# A nanobody against an Acuticoccus S4 domain protein

A phenylalanine marks the site on this target, an RNA-binding S4 domain-containing protein from Acuticoccus. It sits in a loop with an aspartate and an arginine, just ahead of a short, alanine-rich helix. Structures and binding outcomes alike are in silico predictions, not measurements.

Target sequence: MADDATGQRLDKWLCYARFAKTRTVAQALVEGGKVRVNRVKITQPSRTVRTDDVLTIRLPRDVRVVRVIGFSDRRVSPAETAALYVILSDDG

Starting nanobody: EVQLVESGGGLVQPGGSLRLSCAASGRTSSTYFMGWYRQAPGKGRELVAGINRYVDNTGYADSVKGRFTISRDNAKNTLYLQMNSLRPEDTAVYYCAFRTASGSGRLSSGAKYWGQGTLVTVSS

In silico complex, binder last:
Amino acid sequence: MADDATGQRLDKWLCYARFAKTRTVAQALVEGGKVRVNRVKITQPSRTVRTDDVLTIRLPRDVRVVRVIGFSDRRVSPAETAALYVILSDDG
Amino acid sequence: EVQLVESGGGLVQPGGSLRLSCAASGRTSSTYFMGWYRQAPGKGRELVAGINRYVDNTGYADSVKGRFTISRDNAKNTLYLQMNSLRPEDTAVYYCAFRTASGSGRLSSGAKYWGQGTLVTVSS
């Protein structure tokens, strides 16, 4: 598994892209079935996500559909999220 | 290899507007994330707005969201920051900065190229 070549663990990416406050919250989000990768529900937090994957993320108040465009080695600031993903329109 | 020159700073009253410009020259093809940072006296540098070079994707610090707008003109190789509804706490030296990817799309640990800064003073 290449965690830093062209991909990153789903739980790390979710935390670092600010969809979860901590790795533990990100793991719970994934294990709870709240995340789809390319329309497939993924419950393994260690699943590698890669550039151009489309994630559907079900949050308590919102559903986000994003395309992965980058990775970070730490949780980014809100301004830096522009480097990690593009927000897509809702899939009808 | 990349040189950045900011302009547009100055003195403005609270509630006013300014538009900052950052002219880039040299080889910018590897710089996929561009941002505006600010540094108030006695404080660290804060990234306030960022934009991706290749897709229409922006991000903002919470303190400026809804008031500041980052944009780019790739033909002129220029980055802009439109600052509206300015407040005294926005007083700072503003820097533009360009970041490169680390490896296969990894965000670098910091900006590689920096301008010299332009002072914005918001005072009644």
């Amino acid at each position: 598994m290449a965690d830093d070549a062209t991909g990153q663990r789903l739980d790390k990416w979710l935390c670092y892209a600010r969809f979860a406050k901590t790795r533990t919250v990100a793991q719970a989000l994934v294990e709870g079935g709240k995340v789809r990768v390319n329309r497939v529900k993924i419950t393994q937090p260690s699943r590698t996500v890669r550039t151009d994957d489309v994630l559907t993320i079900r949050l308590p108040r919102d559903v986000r559909v994003v395309r992965v465009i980058g990775f970070s080695d730490r949780r980014v600031s809100p301004a830096e999220t522009a480097a990690l993903y593009v927000i897509l329109s809702d899939d009808g | 290899e990349v040189q950045l020159v900011e302009s547009g700073g100055g003195l403005v009253q609270p509630g006013g507007s300014l538009r900052l410009s950052c002219a880039a020259s040299g080889r910018t093809s590897s710089t996929y994330f561009m941002g505006w940072y600010r540094q108030a006296p006695g404080k660290g540098r804060e990234l306030v707005a960022g934009i991706n070079r290749y897709v229409d994707n922006t991000g903002y610090a919470d303190s400026v969201k809804g008031r500041f707008t980052i944009s780019r003109d790739n033909a002129k190789n220029t980055l802009y920051l439109q600052m509206n509804s300015l407040r005294p706490e926005d007083t700072a030296v503003y820097y533009c900065a360009f970041r490169t990817a680390s490896g296969s799309g990894r965000l670098s640990s910091g900006a590689k190229y920096w301008g010299q800064g332009t002072l914005v003073t918001v005072s009644s």

Numbering is sequential along each chain and follows no antibody scheme. All mutations are in the binder, and each trial is built on the running best, initially the starting design.

At the start, binder Phe33 in CDR1, framework Leu47 and CDR2's Asn57 rest against the target helix, which spans Pro78 to Ala83. CDR3 runs along the target loop, where binder Gly105 and Leu107 form backbone hydrogen bonds with target Phe71.

## Trial 1

In the presence of Phe33→Lys + Gly59→Val, predicted binding appears greatly diminished. No reliable pose emerges. Binder Phe33 covers target Glu80, Ala82 and Ala83, while Gly59 in CDR2 grazes the helix. Lysine gives up a broad nonpolar face, and valine adds bulk where space may be short. Either could be responsible.

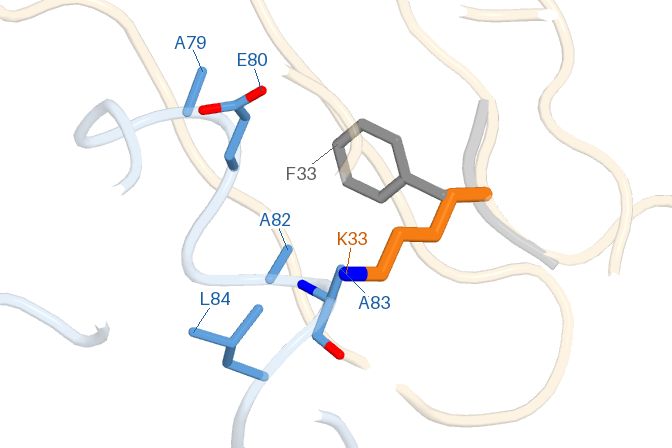
Phe33→Lys is laid onto the earlier pose near target Glu80, Ala82 and Ala83, with the old side chain gray, the new one orange and target residues blue. In every panel, a dashed line is a polar contact in that particular model; a bond that most other predictions lack is treated as absent in the text.

## Trial 2

If Tyr54→Asn + Ser104→Gly + Ser108→Ala is introduced, binding is expected to weaken. The model cannot place this variant with confidence. Of the three original residues, only Ser104 in CDR3 has a steady contact, a hydrogen bond to the backbone of target Ala5. Glycine cannot make that side-chain bond, but so small a loss explains little.

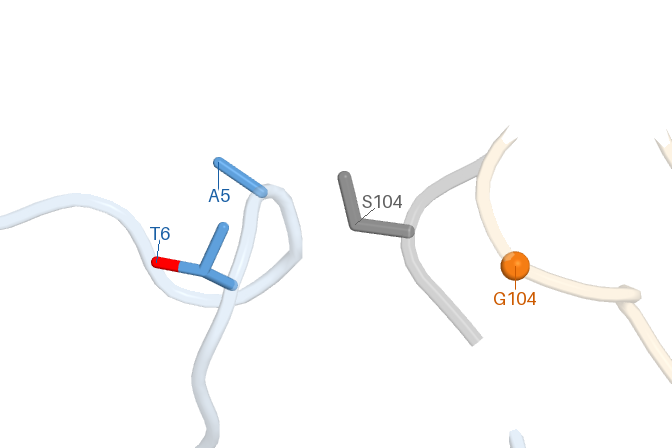
Ser104→Gly is laid onto the earlier pose beside target Ala5 and Thr6.

## Trial 3

Asn57→Trp + Arg106→Asn likely disfavors complex formation, and by a large predicted margin. Binder Asn57 hydrogen-bonds to the backbone of target Ala82 and Tyr85, in a space that may be too narrow for tryptophan. Binder Arg106 lies against target Phe71 and forms a salt bridge with Asp73, whereas asparagine has neither its reach nor its charge. No dependable pose remains.

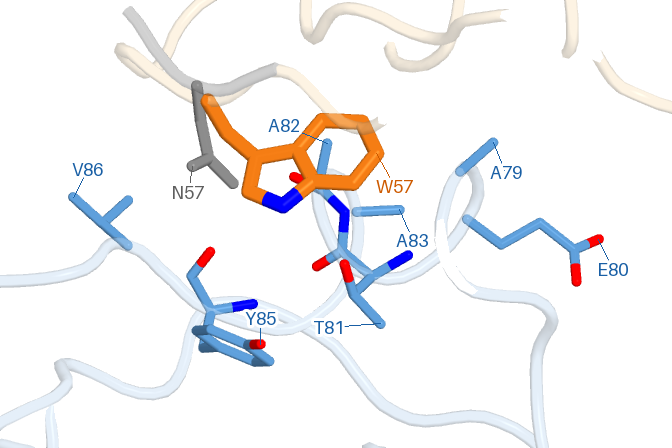
Asn57→Trp is laid onto the earlier pose near target Ala82, Tyr85 and Val86.

## Trial 4

The Val55→Gly + Gly59→Val variant looks, in the model, like a far worse binder than the running best. Its position on the target is unresolved. Glycine removes the contact of binder Val55 with target Val86 and may loosen CDR2. Valine at 59 recurs from Trial 1, which raises the suspicion that it crowds the target helix.

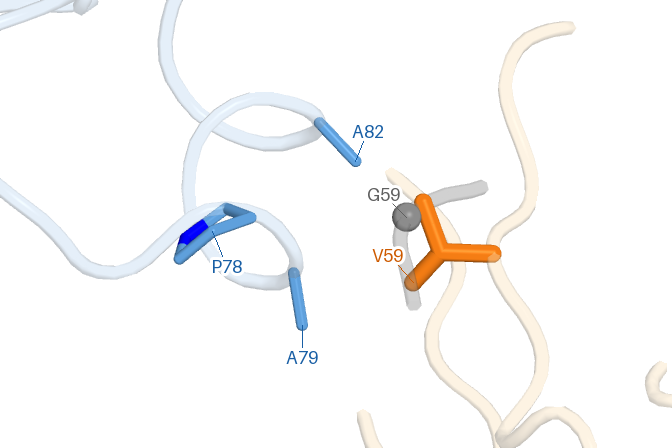
Gly59→Val is shown with target Pro78, Ala79 and Ala82.

## Trial 5

According to the structural model, Gly50→Glu + Val55→Thr + Thr58→Asn sharply decreases binding. No convincing pose is found. In CDR2, Gly50 skims target Ala79 and Ala82, Val55 touches Val86, and Thr58 only brushes Ala82. A glutamate pressed against alanines would have no partner for its charge, a plausible cause that this trial does not isolate.

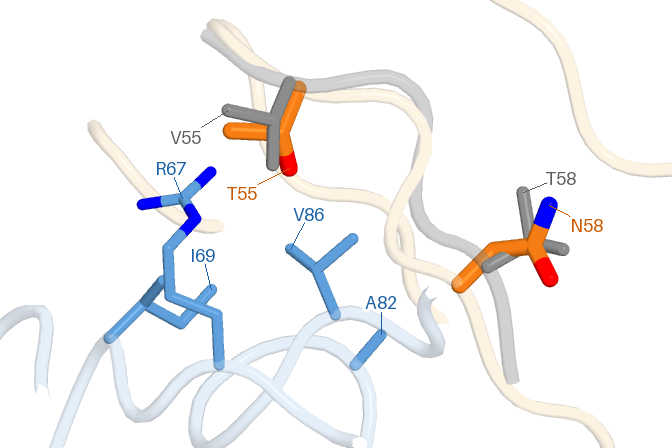
Val55→Thr and Thr58→Asn are laid onto the earlier pose near target Arg67, Ile69, Ala82 and Val86.

## Trial 6

With Arg99→Ala + Ala101→Pro + Arg106→Ile, the predicted complex is probably looser than that of the running best. Its geometry is uncertain. These CDR3 mutations remove the salt bridges from binder Arg99 to target Glu80 and from binder Arg106 to target Asp73, apparently leaving both acids without partners. Binder Ala101 has no steady contact, though proline could reshape the loop.

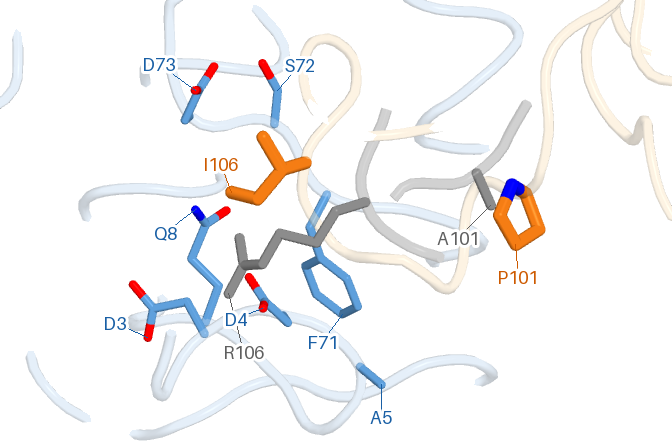
Arg106→Ile and Ala101→Pro are shown with target Asp4, Phe71 and Asp73.

## Trial 7

In the presence of Asn57→Ala + Ser104→Gly + Ser108→Ala, predicted binding appears enhanced. This variant becomes the running best. Binder Ala57 gives up asparagine's hydrogen bonds but still nestles against target Ala82 and Val86. Gly104 loses the bond to target Ala5, and Ala108 has no steady contact. Elsewhere, binder Tyr32 gains a hydrogen bond to the backbone of target Ile69, and binder Val55 shifts from target Val86 to Ile69.

Both serine mutations also appear in Trial 2, so the difference lies in adding Ala57, retaining Tyr54, or both. A methyl group may suit this small nonpolar patch better than an amide does.

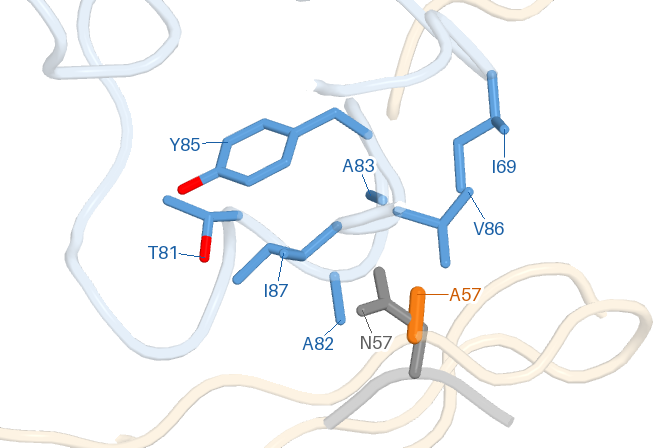
Asn57→Ala is shown with target Ala82, Tyr85 and Val86.

## Trial 8

If Ile51→Val + Asn52→Asp is introduced, binding is expected to weaken greatly. The model settles on no pose. In the running best, binder Ile51 scarcely reaches target Ala82, while Asn52 hydrogen-bonds to that residue's backbone. Aspartate keeps asparagine's shape but may bury a negative charge beside backbone carbonyls. Shortening Ile51 could also unsettle CDR2.

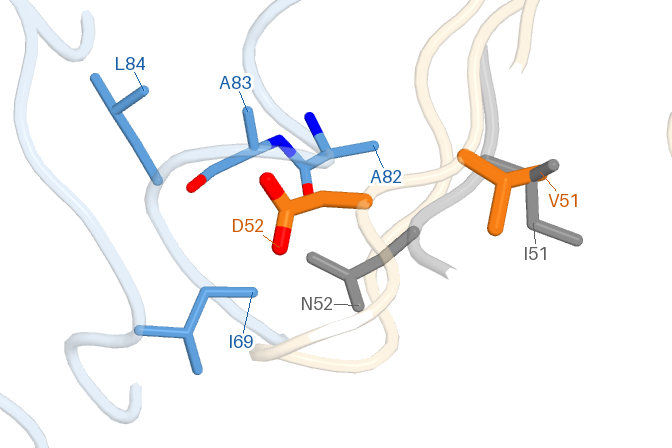
Asn52→Asp and Ile51→Val are laid onto the earlier pose near target Ile69, Ala82 and Ala83.

## Trial 9

Tyr54→Asn + Val55→Ala + Thr100→Asp likely favors complex formation, the model predicts. All three are carried forward, although none of the new residues touches the target steadily. Binder residue 55 loses its contact with target Ile69, and Asn52 its hydrogen bond to target Ala82.

The gains lie with unchanged residues. Binder Asp56 forms a salt bridge with target Arg67 and touches Val86, while binder Phe33 extends onto target Ala79. Smaller neighbors may let Asp56 settle closer, but no single mutation can be credited.

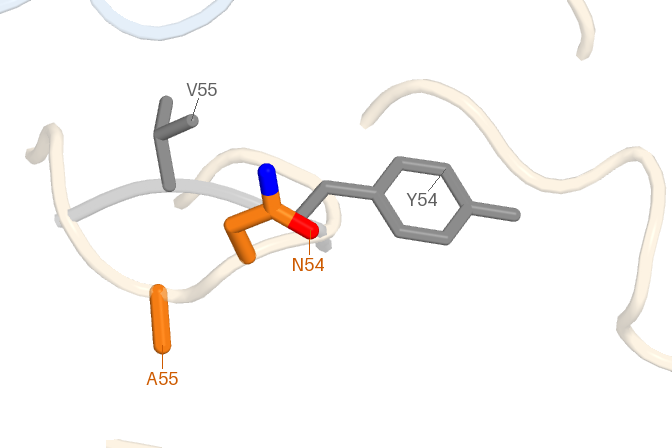
Val55→Ala and Tyr54→Asn are shown with the old binder laid onto the new pose and no target residue near enough to draw.

## Trial 10

The Tyr32→Leu + Arg99→Tyr variant looks, in the model, like a better binder than the running best. It takes that place. Leu32 in CDR1 drops the packing and hydrogen bond that tyrosine by now makes with target Ala83. Binder Tyr99 replaces the salt bridge to target Glu80 with a hydrogen bond. The backbones of binder Ala108 and Ser109 gain hydrogen bonds to target Arg74, while binder Asp56 leaves target Val86.

In the starting design, binder Arg99 sits close to the like charge of target Arg74. A neutral donor may satisfy Glu80 while letting Arg74 approach CDR3, though Leu32 could contribute too.

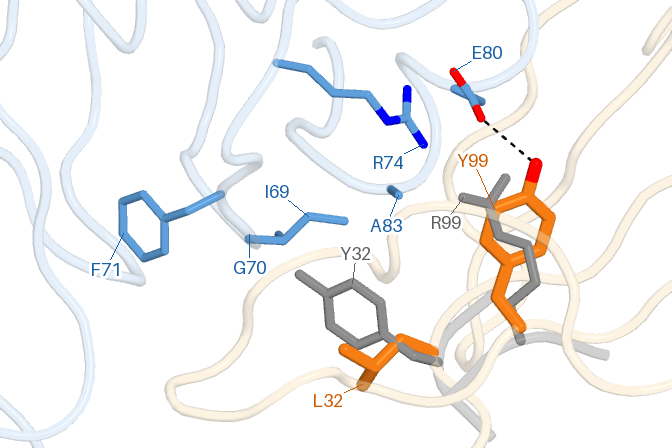
Tyr32→Leu and Arg99→Tyr are shown with target Phe71, Arg74, Glu80 and Ala83.

## Trial 11

According to the structural model, Gly50→Gln + Asn52→Leu greatly decreases binding. No trustworthy pose results. Binder Asn52 now rests on target Ile69, which might seem to suit leucine. Glutamine, however, puts a long side chain where binder Gly50 skims target Ala79 and Ala82. Read with Trial 5, this suggests crowding even without a charge.

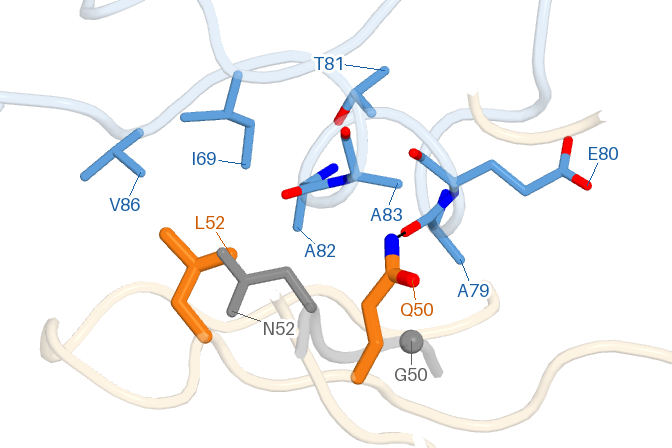
Gly50→Gln and Asn52→Leu are shown with target Ile69, Ala79 and Ala82.

## Trial 12

With Gly59→Leu + Gly105→Phe + Leu107→Gly, the predicted complex is probably far looser than that of the running best. The pose becomes indeterminate. Binder Gly105 and Leu107 pair with the backbone of target Phe71, and mutating both may distort that pairing. Glycine at 107 also removes packing on target Glu80 and Ala83, while leucine at 59 again adds bulk beside the helix.

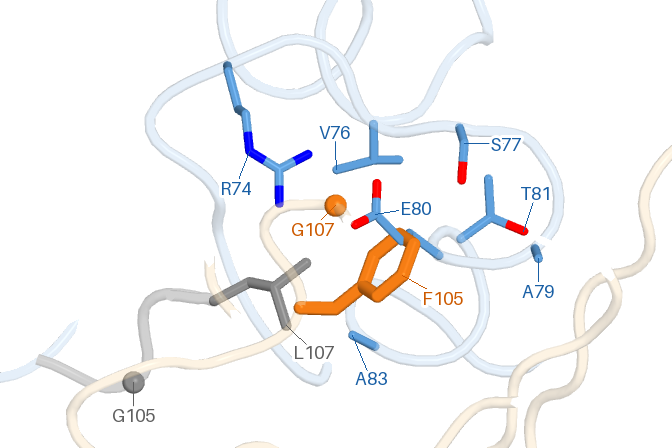
Gly105→Phe and Leu107→Gly are laid onto the earlier pose near target Arg74, Glu80 and Ala83.

## Trial 13

In the presence of Arg106→Tyr + Ala108→Ser + Ser109→Asp, predicted binding appears diminished. Binder Tyr106 lies on target Phe71, Ser72 and Asp73, but loses the salt bridge and the hydrogen bond to target Gly7. Binder Asp109 brings a like charge close to that same Asp73. Both backbone bonds to target Arg74 disappear, as does the bond from binder Tyr99 to target Glu80. Packing alone seems not to offset the poorer electrostatics.

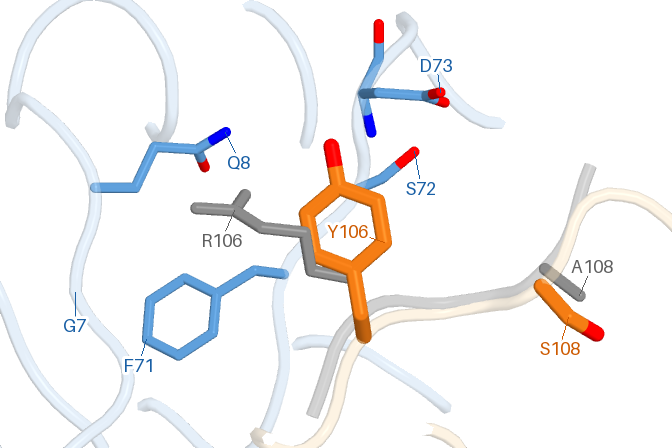
Arg106→Tyr and Ala108→Ser are shown with target Phe71, Ser72 and Asp73.

## Trial 14

If Phe33→Ser + Gly50→Ser + Ile51→Ser is introduced, binding is expected to weaken severely. No pose is well supported. Serine cannot match the coverage that binder Phe33 gives target Ala79, Glu80, Ala82 and Ala83. Binder residues 50 and 51 touch the helix only lightly, but hydroxyl groups there may crowd it or destabilize the nanobody.

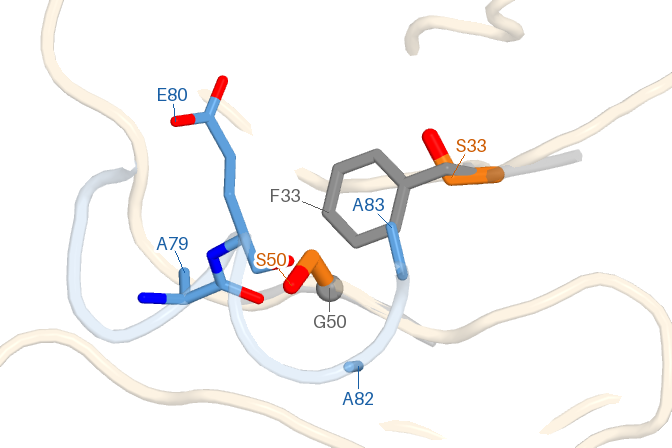
Phe33→Ser and Gly50→Ser are laid onto the earlier pose near target Ala79, Glu80, Ala82 and Ala83.

## Trial 15

Asn52→Gln + Tyr99→Ala + Arg106→Ile likely disfavors complex formation, with a large predicted loss. The model finds no secure placement. As in Trial 6, binder Ala99 and Ile106 offer no polar partner to target Glu80 or Asp73. The longer glutamine may also fit poorly where binder Asn52 meets target Ile69.

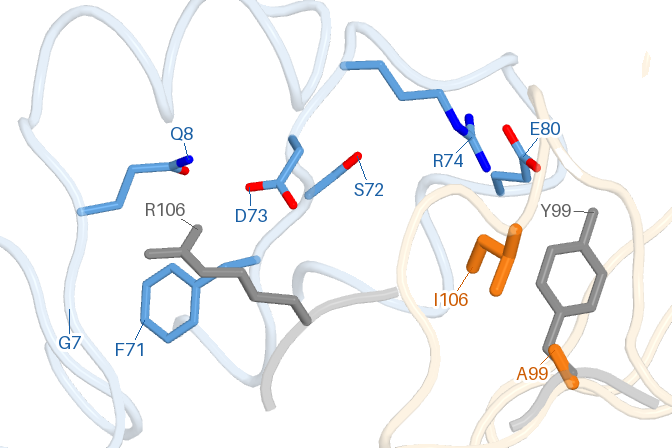
Arg106→Ile and Tyr99→Ala are laid onto the earlier pose near target Phe71, Asp73 and Glu80.

## Trial 16

The Phe33→Trp + Tyr99→His + Gly105→Arg variant looks, in the model, like a far worse binder than the running best. Binder Trp33, despite its size, keeps only target Glu80 and Ala83, and His99 no longer bonds to Glu80. Binder Arg105 preserves the backbone bond to target Phe71 and adds contacts with target Thr51 and Ile69. Yet binder Leu107 leaves target Ala83, and both bonds to target Arg74 vanish. The added bulk may disturb the fit along the helix and loop.

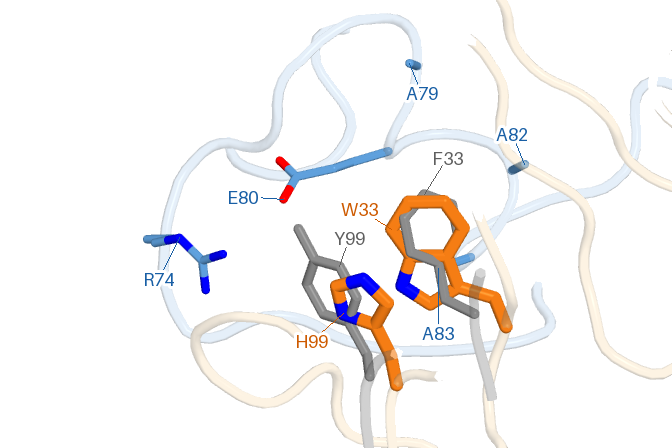
Phe33→Trp and Tyr99→His are shown with target Arg74, Glu80 and Ala83.

## Trial 17

According to the structural model, Phe33→Met + Gly50→Tyr + Gly59→Trp greatly decreases binding. No credible pose forms. Methionine lacks the flat ring that binder Phe33 lays on the target helix. Two large aromatics also replace glycines that graze target Ala79 and Ala82, and probably hold the surfaces apart.

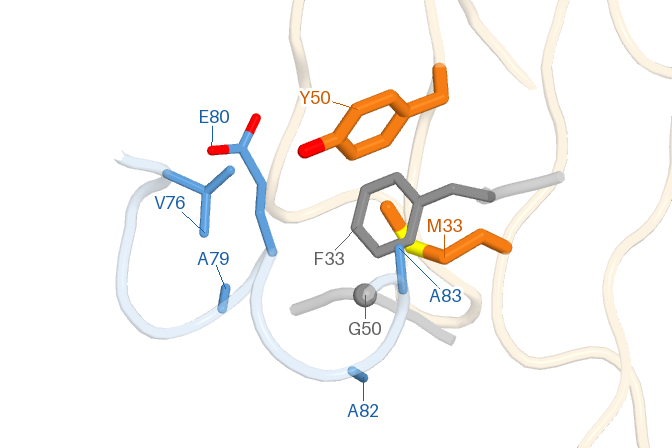
Phe33→Met and Gly50→Tyr are shown with target Ala79, Glu80, Ala82 and Ala83.

## What the target asks of a binder

The best design overall comes from Trial 10. It has a confidently modeled interface and is predicted to bind far better than the start. It carries Tyr32→Leu + Tyr54→Asn + Val55→Ala + Asn57→Ala + Arg99→Tyr + Thr100→Asp + Ser104→Gly + Ser108→Ala.

Final sequence: EVQLVESGGGLVQPGGSLRLSCAASGRTSSTLFMGWYRQAPGKGRELVAGINRNADATGYADSVKGRFTISRDNAKNTLYLQMNSLRPEDTAVYYCAFYDASGGGRLASGAKYWGQGTLVTVSS

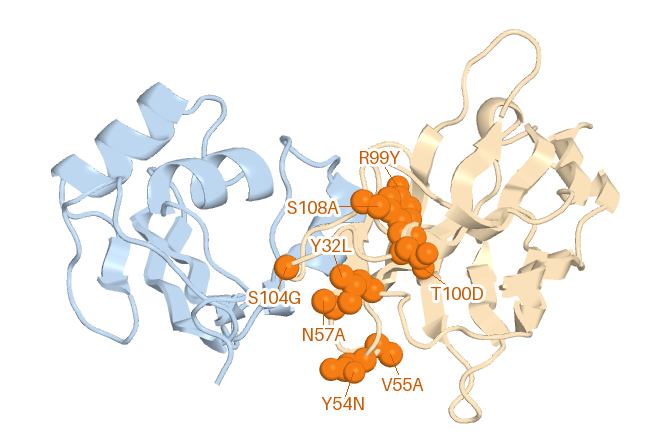
The final complex shows the target in pale blue, the binder in pale orange, and side chains that differ from the start as orange spheres.

Every trial combines mutations, so preferences at single positions are inferences. Against the target helix, the predictions favor a close nonpolar fit: binder Phe33, Leu47 and Leu107 for packing, a small Ala57 beside target Ala82 and Val86, and glycines at binder positions 50 and 59 for clearance. Nearby, they favor binder Asn52 against target Ile69 and the acidic Asp56 opposite target Arg67.

Along the target loop, they favor a CDR3 backbone that bonds to Phe71 through binder residues 105 and 107, and to Arg74 through 108 and 109. Binder Arg106 supplies length for target Phe71 and charge for Asp73, while Tyr99 offers a neutral donor to target Glu80.

The predictions argue against added bulk at binder positions 50 and 59, replacing Phe33 or Arg106, placing an acid near target Asp73, and leaving target Glu80 without a hydrogen-bond partner.